A minibinder for the copper chaperone CopZ

The binder covered a patch of CopZ, a copper chaperone from Flavobacteriaceae, where a helix lay beside an exposed strand edge and its neighbouring loops. All structures and effects described here came from computer predictions, and none was confirmed by experiment.

Target sequence: MKHRYQINGISCGGCVTRVKKTLEEHPNIENVEIFLQPVGATIVKMNKKLTVEELQGQLNELDGYTIAEIN

Starting binder, 93 residues: SSMSAREQIEAMRRELERKAREYGQEEAAEKMLEVVEENPEALIEFFRELGFEDITPEEMANYAMSFLLNRGADAEEEELLEAFKEWVREVAQ

Co-folded model of the target and the binder:
């Protein structure tokens, strides 16, 4: 199942790589794709839906990133 | 639009080069552009077949840079264009 989020704090290619890898560490996340139009528009494919709070918890390992759901 | 496929891909090159400098992907972007420029009409027609009737050079560059940032390290140079097309099919749905 694909879910859409906005991730704020993306400013460089290295940021995309680190955020993508950090989120994909979760066993329920199959894949993360981070777009540049708009910057930080993100698709997360999940085996089991995680709450936005759980996703933010993963990103807290990296300073300066916030995530919000897009309906 | 009166722009030829070659002119559209030339404009895409300028946009993608700018983004590649911003996001540190200059080498990967150049490899992709070299393949795209071998047959400019193929990429334009690919987007049209997916329903992007009036995709702009900037929009194509945005898709390409997003692909490179998410998947570029995993693709062989010889397969970059096909990997990009497959990725676009996946994410545009």
């Amino acid at each position: 199942m694909k879910h859409r989020y906005q991730i704020n704090g993306i400013s460089c290619g290295g940021c995309v790589t680190r955020v993508k890898k950090t989120l994909e560490e979760h066993p329920n996340i199959e894949n993360v794709e981070i777009f540049l139009q708009p910057v930080g528009a993100t698709i997360v494919k999940m085996n089991k839906k995680l709450t936005v709070e759980e996703l933010q918890g993963q990103l807290n390992e990296l300073d300066g990133y916030t995530i919000a759901e897009i309906n | 639009s009166s722009m030829s496929a070659r002119e559209q891909i030339e404009a895409m090159r300028r946009e993608l080069e700018r983004k590649a400098r911003e996001y540190g992907q200059e080498e990967a972007a150049e490899k992709m552009l070299e393949v795209v420029e071998e047959n400019p009409e193929a990429l334009i027609e690919f987007f049209r077949e997916l329903g992007f009737e009036d995709i702009t050079p900037e929009e194509m560059a945005n898709y390409a840079m997003s692909f490179l940032l998410n998947r570029g390290a995993d693709a062989e140079e010889e397969e970059l264009l096909e990997a990009f097309k497959e990725w676009v099919r996946e994410v545009a749905q």

At the start, the binder's Y23, in helix 1, lay against the target's C12, G13 and L36. Binder helix 4 ran along the target's E33 to Q37, while W87 and V91 from helix 5 rested on the target's F35.

Substituting S to R at position 66, in helix 4, resulted in a large predicted loss of binding. The serine had sat against the target's F35 and hydrogen-bonded to the backbone of L36. The mutant could not be placed reliably, suggesting that arginine was too long for so close an approach.

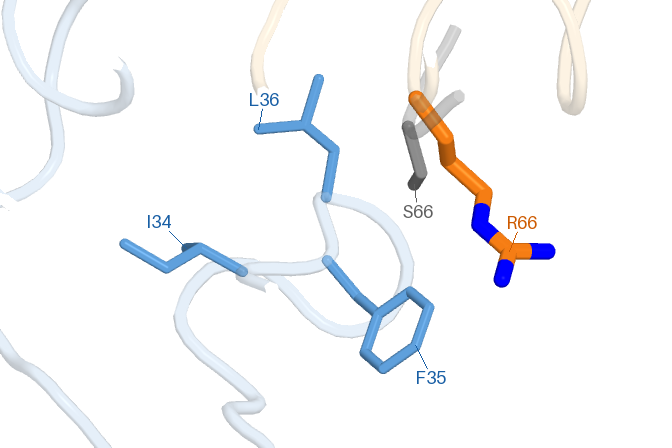
S to R at position 66 near target I34, F35 and L36, with the old side chain gray, the new one orange and the target's residues blue. Throughout, dashed lines are the polar contacts of just the one model drawn; only those that persist from model to model count as bonds in the text.

After R to L at position 71, also in helix 4, predicted affinity fell below that of the starting design. The arginine had formed a salt bridge with the target's E33, despite lying near the positive K20. Leucine could not supply that charge, which may explain why the binding mode became uncertain.

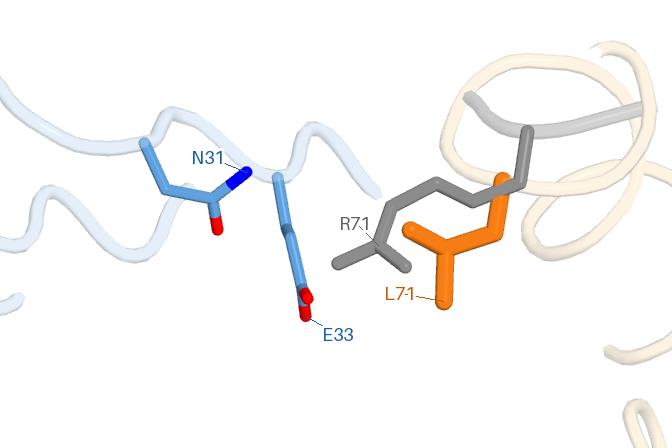
R to L at position 71, with target N31 and E33.

The binder was changed by Y to L at position 23, Q to L at position 25 and N to L at position 62, and a severe impairment of binding was predicted. This removed the tyrosine ring and the hydrogen bond from N62 to the target's Q37; Q25, in a loop, had made no lasting contact. No dependable complex emerged, and the three effects could not be separated.

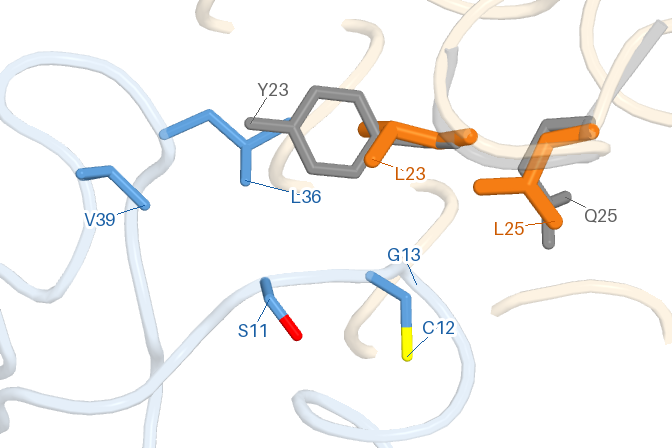
Y to L at position 23 and Q to L at position 25, with target S11, C12, G13, L36 and V39.

Once V to L at position 88 was introduced, the modelled interaction strengthened. Neither side chain at this helix 5 position held the target, so leucine may have acted through the binder's own packing. Elsewhere, E59 reached the target's Q37, R71 moved away from K20, and L69 and N70 gave up some packing. This became the best design so far.

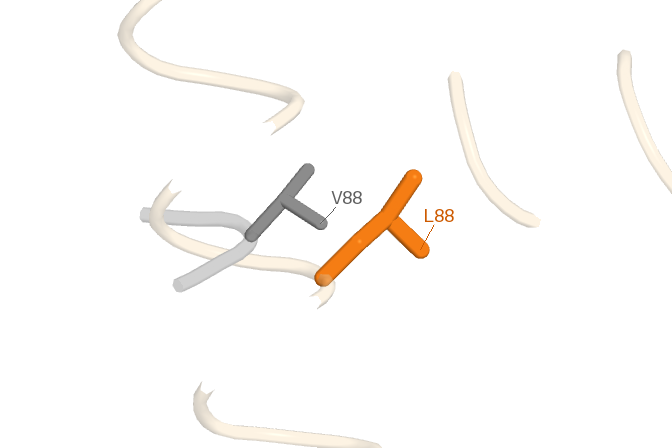
V to L at position 88, with no target residue near enough to show.

A mutant with Y to W at position 23, S to M at position 66 and V to T at position 91 was predicted to be far less able to bind. It enlarged the residues facing the target's C12 loop and L36 backbone, and put a hydroxyl against F35. Crowding was a plausible cause, but without a trustworthy model no single substitution could be blamed.

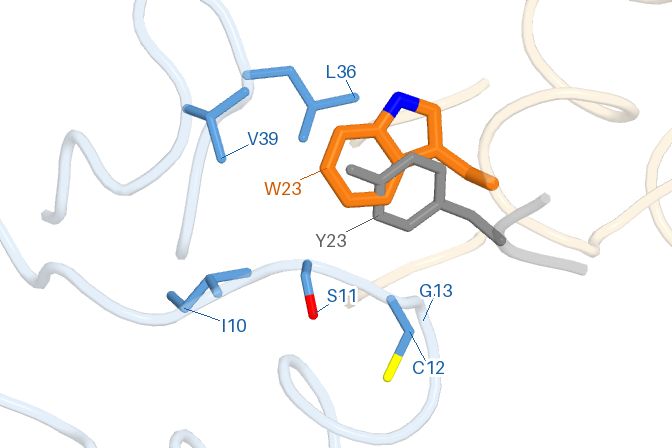
Y to W at position 23, with target I10 to G13, L36 and V39.

Taking on K to L at position 19, E to P at position 26 and V to A at position 36 improved the binder's predicted binding. These positions, in helices 1 and 2, had no steady contact with CopZ before or after, so the interface offered no explanation. A subtle adjustment of the fold was possible. All three were kept in the new best design so far.

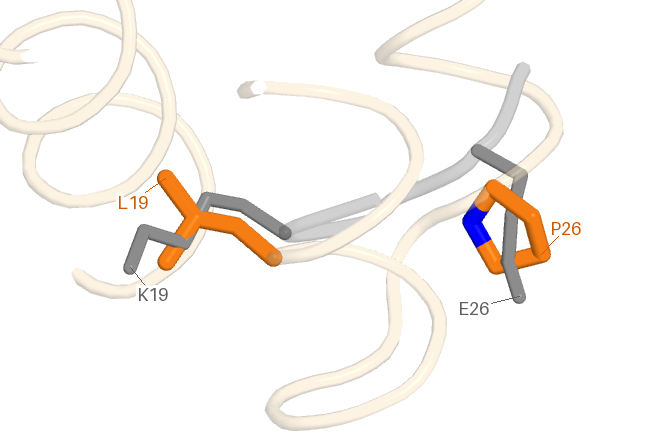
K to L at position 19 and E to P at position 26, with no target residue within range.

After E to Q at position 22, M to L at position 65 and L to T at position 69, computed affinity dropped far below the best design so far. E22 had only grazed the target, but M65 and L69 had covered its L36, with L69 also reaching V16. Less hydrophobic cover might have mattered, although the mutant's placement was too uncertain to tell.

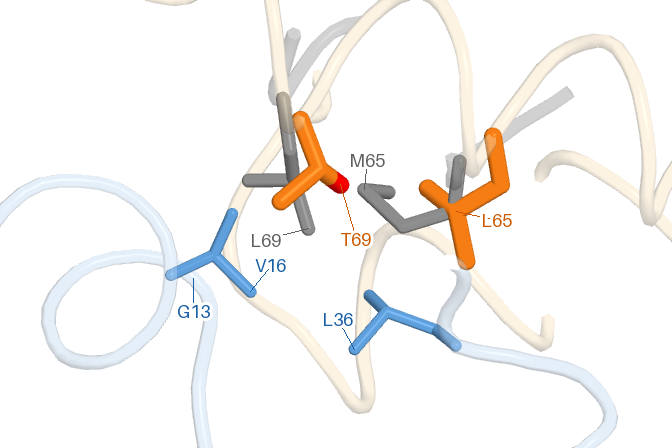
L to T at position 69 and M to L at position 65, with target G13, V16 and L36.

The binder was then changed by Y to L at position 23 alone, which sharply impaired predicted binding. Tyrosine had spanned the target's S11, C12, G13 and L36, whereas leucine reached only C12 and G13. The binder's L69 also lost L36, and new contacts from Y63 and Q93 did not compensate. The broad ring seemed necessary to bridge the two target loops.

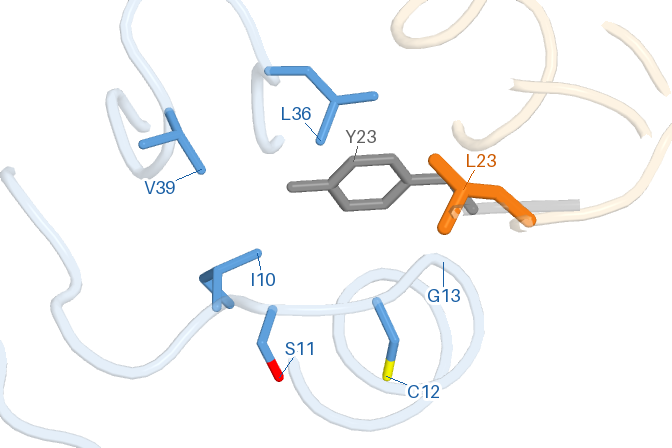
Y to L at position 23, with target I10 to G13, L36 and V39.

With Y to H at position 23, the modelled interaction weakened greatly. Histidine kept the target's C12, G13 and L36 and added a hydrogen bond to the G13 backbone, but lost S11. A smaller, more polar ring was apparently a poor replacement, even with that extra bond.

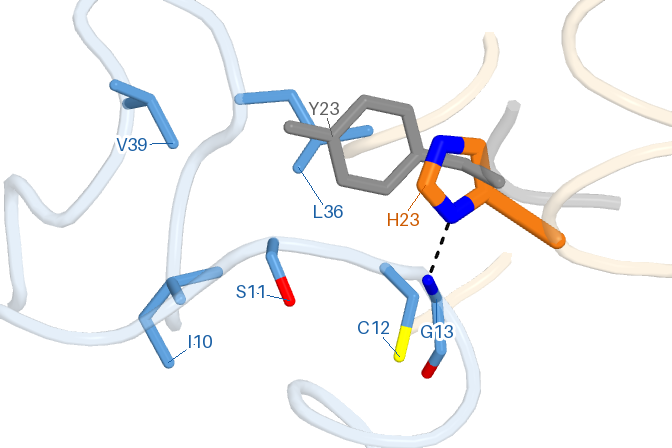
Y to H at position 23, with target I10 to G13, L36 and V39.

The mutant combining E to N at position 22, N to Y at position 70 and W to V at position 87 was expected to bind much less well. N70 had hydrogen-bonded to the target's I34 backbone, and W87 had bonded to E33 while lying on F35. The prediction did not settle on a complex, perhaps because both holds on the strand were altered together.

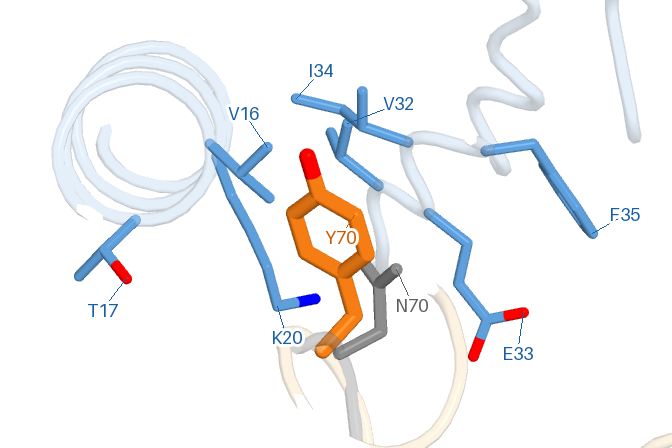
N to Y at position 70, overlaid on the earlier design's pose, with target V16, T17, K20 and V32 to F35.

Substituting Y to R at position 63, in helix 4, left predicted binding about the same. Tyrosine had leaned on the target's Q37, which arginine only brushed, and N62 lost its hydrogen bond there. Meanwhile L69 regained the target's G13 and the E90 backbone bonded to K2, possibly evening things out. The tyrosine was retained.

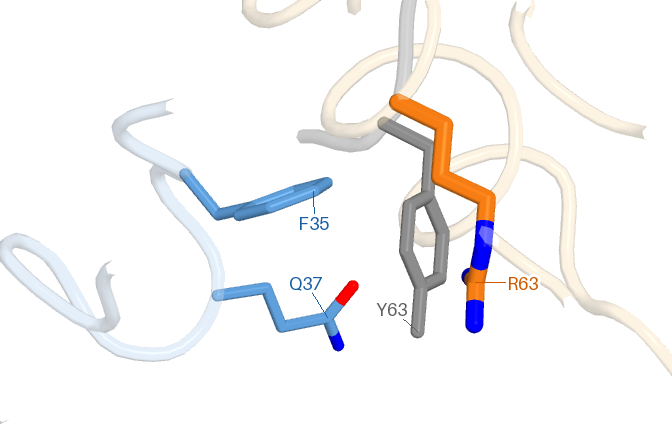
Y to R at position 63, with target F35 and Q37.

After L to V at position 69, the binder showed lower predicted affinity than the best design so far. Valine still met the target's V16 but no longer L36, probably because it was too short to span both. Y63 also slipped off the target's Q37, and R71 approached K20.

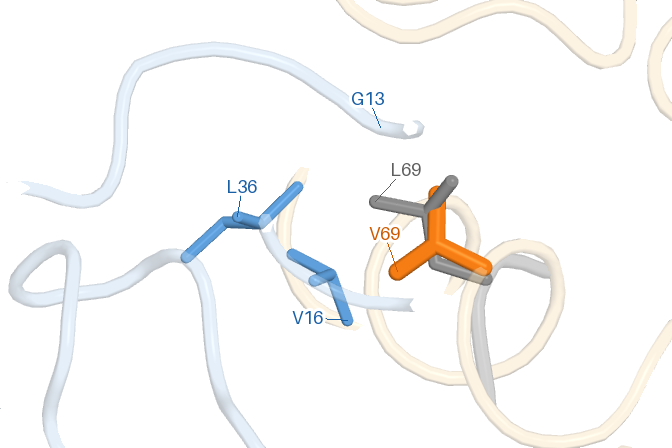
L to V at position 69, with target G13, V16 and L36.

The binder was changed by A to L at position 92, and a large enhancement of binding was predicted. This helix 5 residue had no regular target contact in either form, but Y63 now packed against the target's F35 and W87 against E33. Leucine may have helped seat helices 4 and 5 together. R71 was again near K20, so that like-charge pairing seemed tolerable. The mutant became the best design so far.

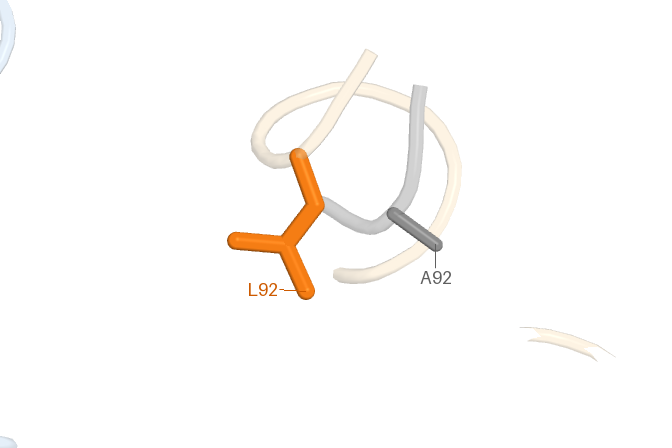
A to L at position 92, with no target residue close enough to draw.

Once Y to I at position 23 was introduced, the computed interaction weakened severely. Isoleucine touched only the target's G13, and N62 lost both its packing on L36 and its bond to Q37. As with leucine and histidine, a smaller side chain seemed unable to cover the tyrosine's footprint.

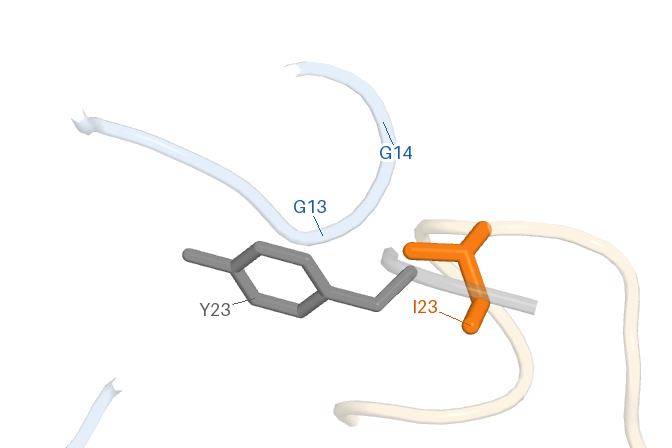
Y to I at position 23, with the old binder overlaid on the new pose, beside target G13 and G14.

The mutant with Y to W at position 63 was predicted to be less able to bind. Tryptophan met the target's F35 and Q37 just as tyrosine had, and R71 moved away from K20, so the contacts did not account for the loss.

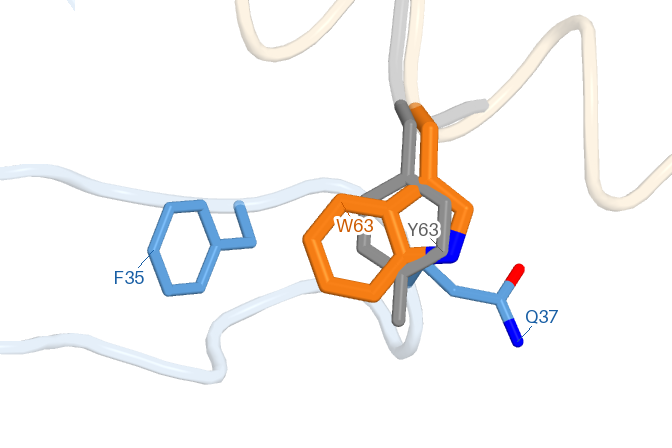
Y to W at position 63, with target F35 and Q37.

Taking on S to Y at position 66, N to W at position 70 and R to E at position 71 brought a large loss of predicted binding. Two compact residues that had bonded to the target's backbone became bulky rings, and the partner of the target's E33 became negative. No credible complex was obtained; crowding, repulsion or both could have been responsible.

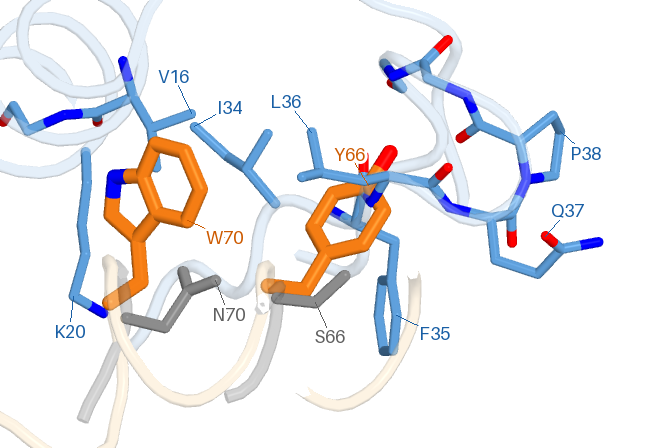
S to Y at position 66 and N to W at position 70, overlaid on the earlier design's pose, with target V16, T17, K20 and I34 to G40.

After E to N at position 59, Y to M at position 63 and L to I at position 69, predicted affinity was far below the best design so far. N59 scarcely reached the target's Q37, M63 kept F35 but lost Q37, and I69 kept V16 and L36 but lost G13. N62 also left L36. Packing thinned along helix 4, though no one substitution could be singled out.

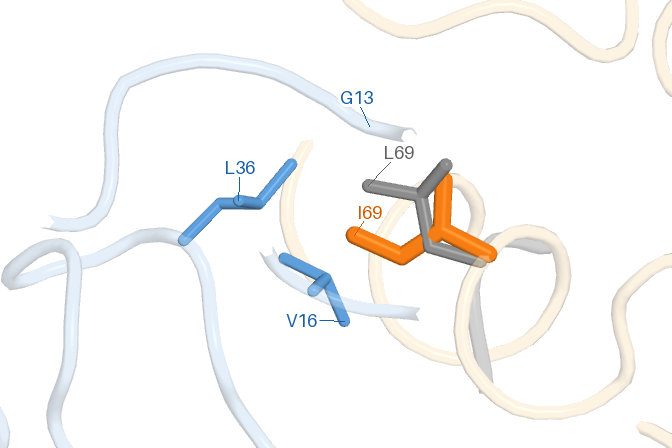
L to I at position 69, with target G13, V16 and L36.

The best design overall carried L19, P26, A36, L88 and L92, none in steady contact with the target. Its interface was modelled with confidence, and it was predicted to bind far better than the start.

Final binder: SSMSAREQIEAMRRELERLAREYGQPEAAEKMLEVAEENPEALIEFFRELGFEDITPEEMANYAMSFLLNRGADAEEEELLEAFKEWLREVLQ

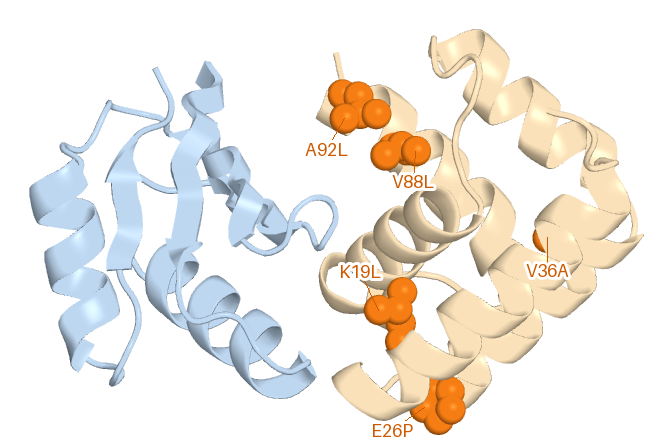
The final complex, with CopZ pale blue, the binder pale orange and side chains that differ from the start as orange spheres.

For this face of CopZ, the predictions favored tyrosine at binder position 23, spanning the target's S11 to G13 and L36, and leucine at 69, bridging V16 and L36 alongside M65. They favored compact hydrogen-bonding residues, S66 and N70, against the target's backbone, and a positive R71 opposite E33, although N70 was only ever replaced in combination. W87, V91 and Y63 supplied hydrophobic cover for the target's F35, while E59 and N62 met Q37. The changes to avoid were smaller side chains at 23 or 69, bulk at 66, loss of the positive charge at 71 and tryptophan at 63. The predicted gains all came from keeping the contact residues and adjusting those away from the interface, most clearly with leucines at 88 and 92.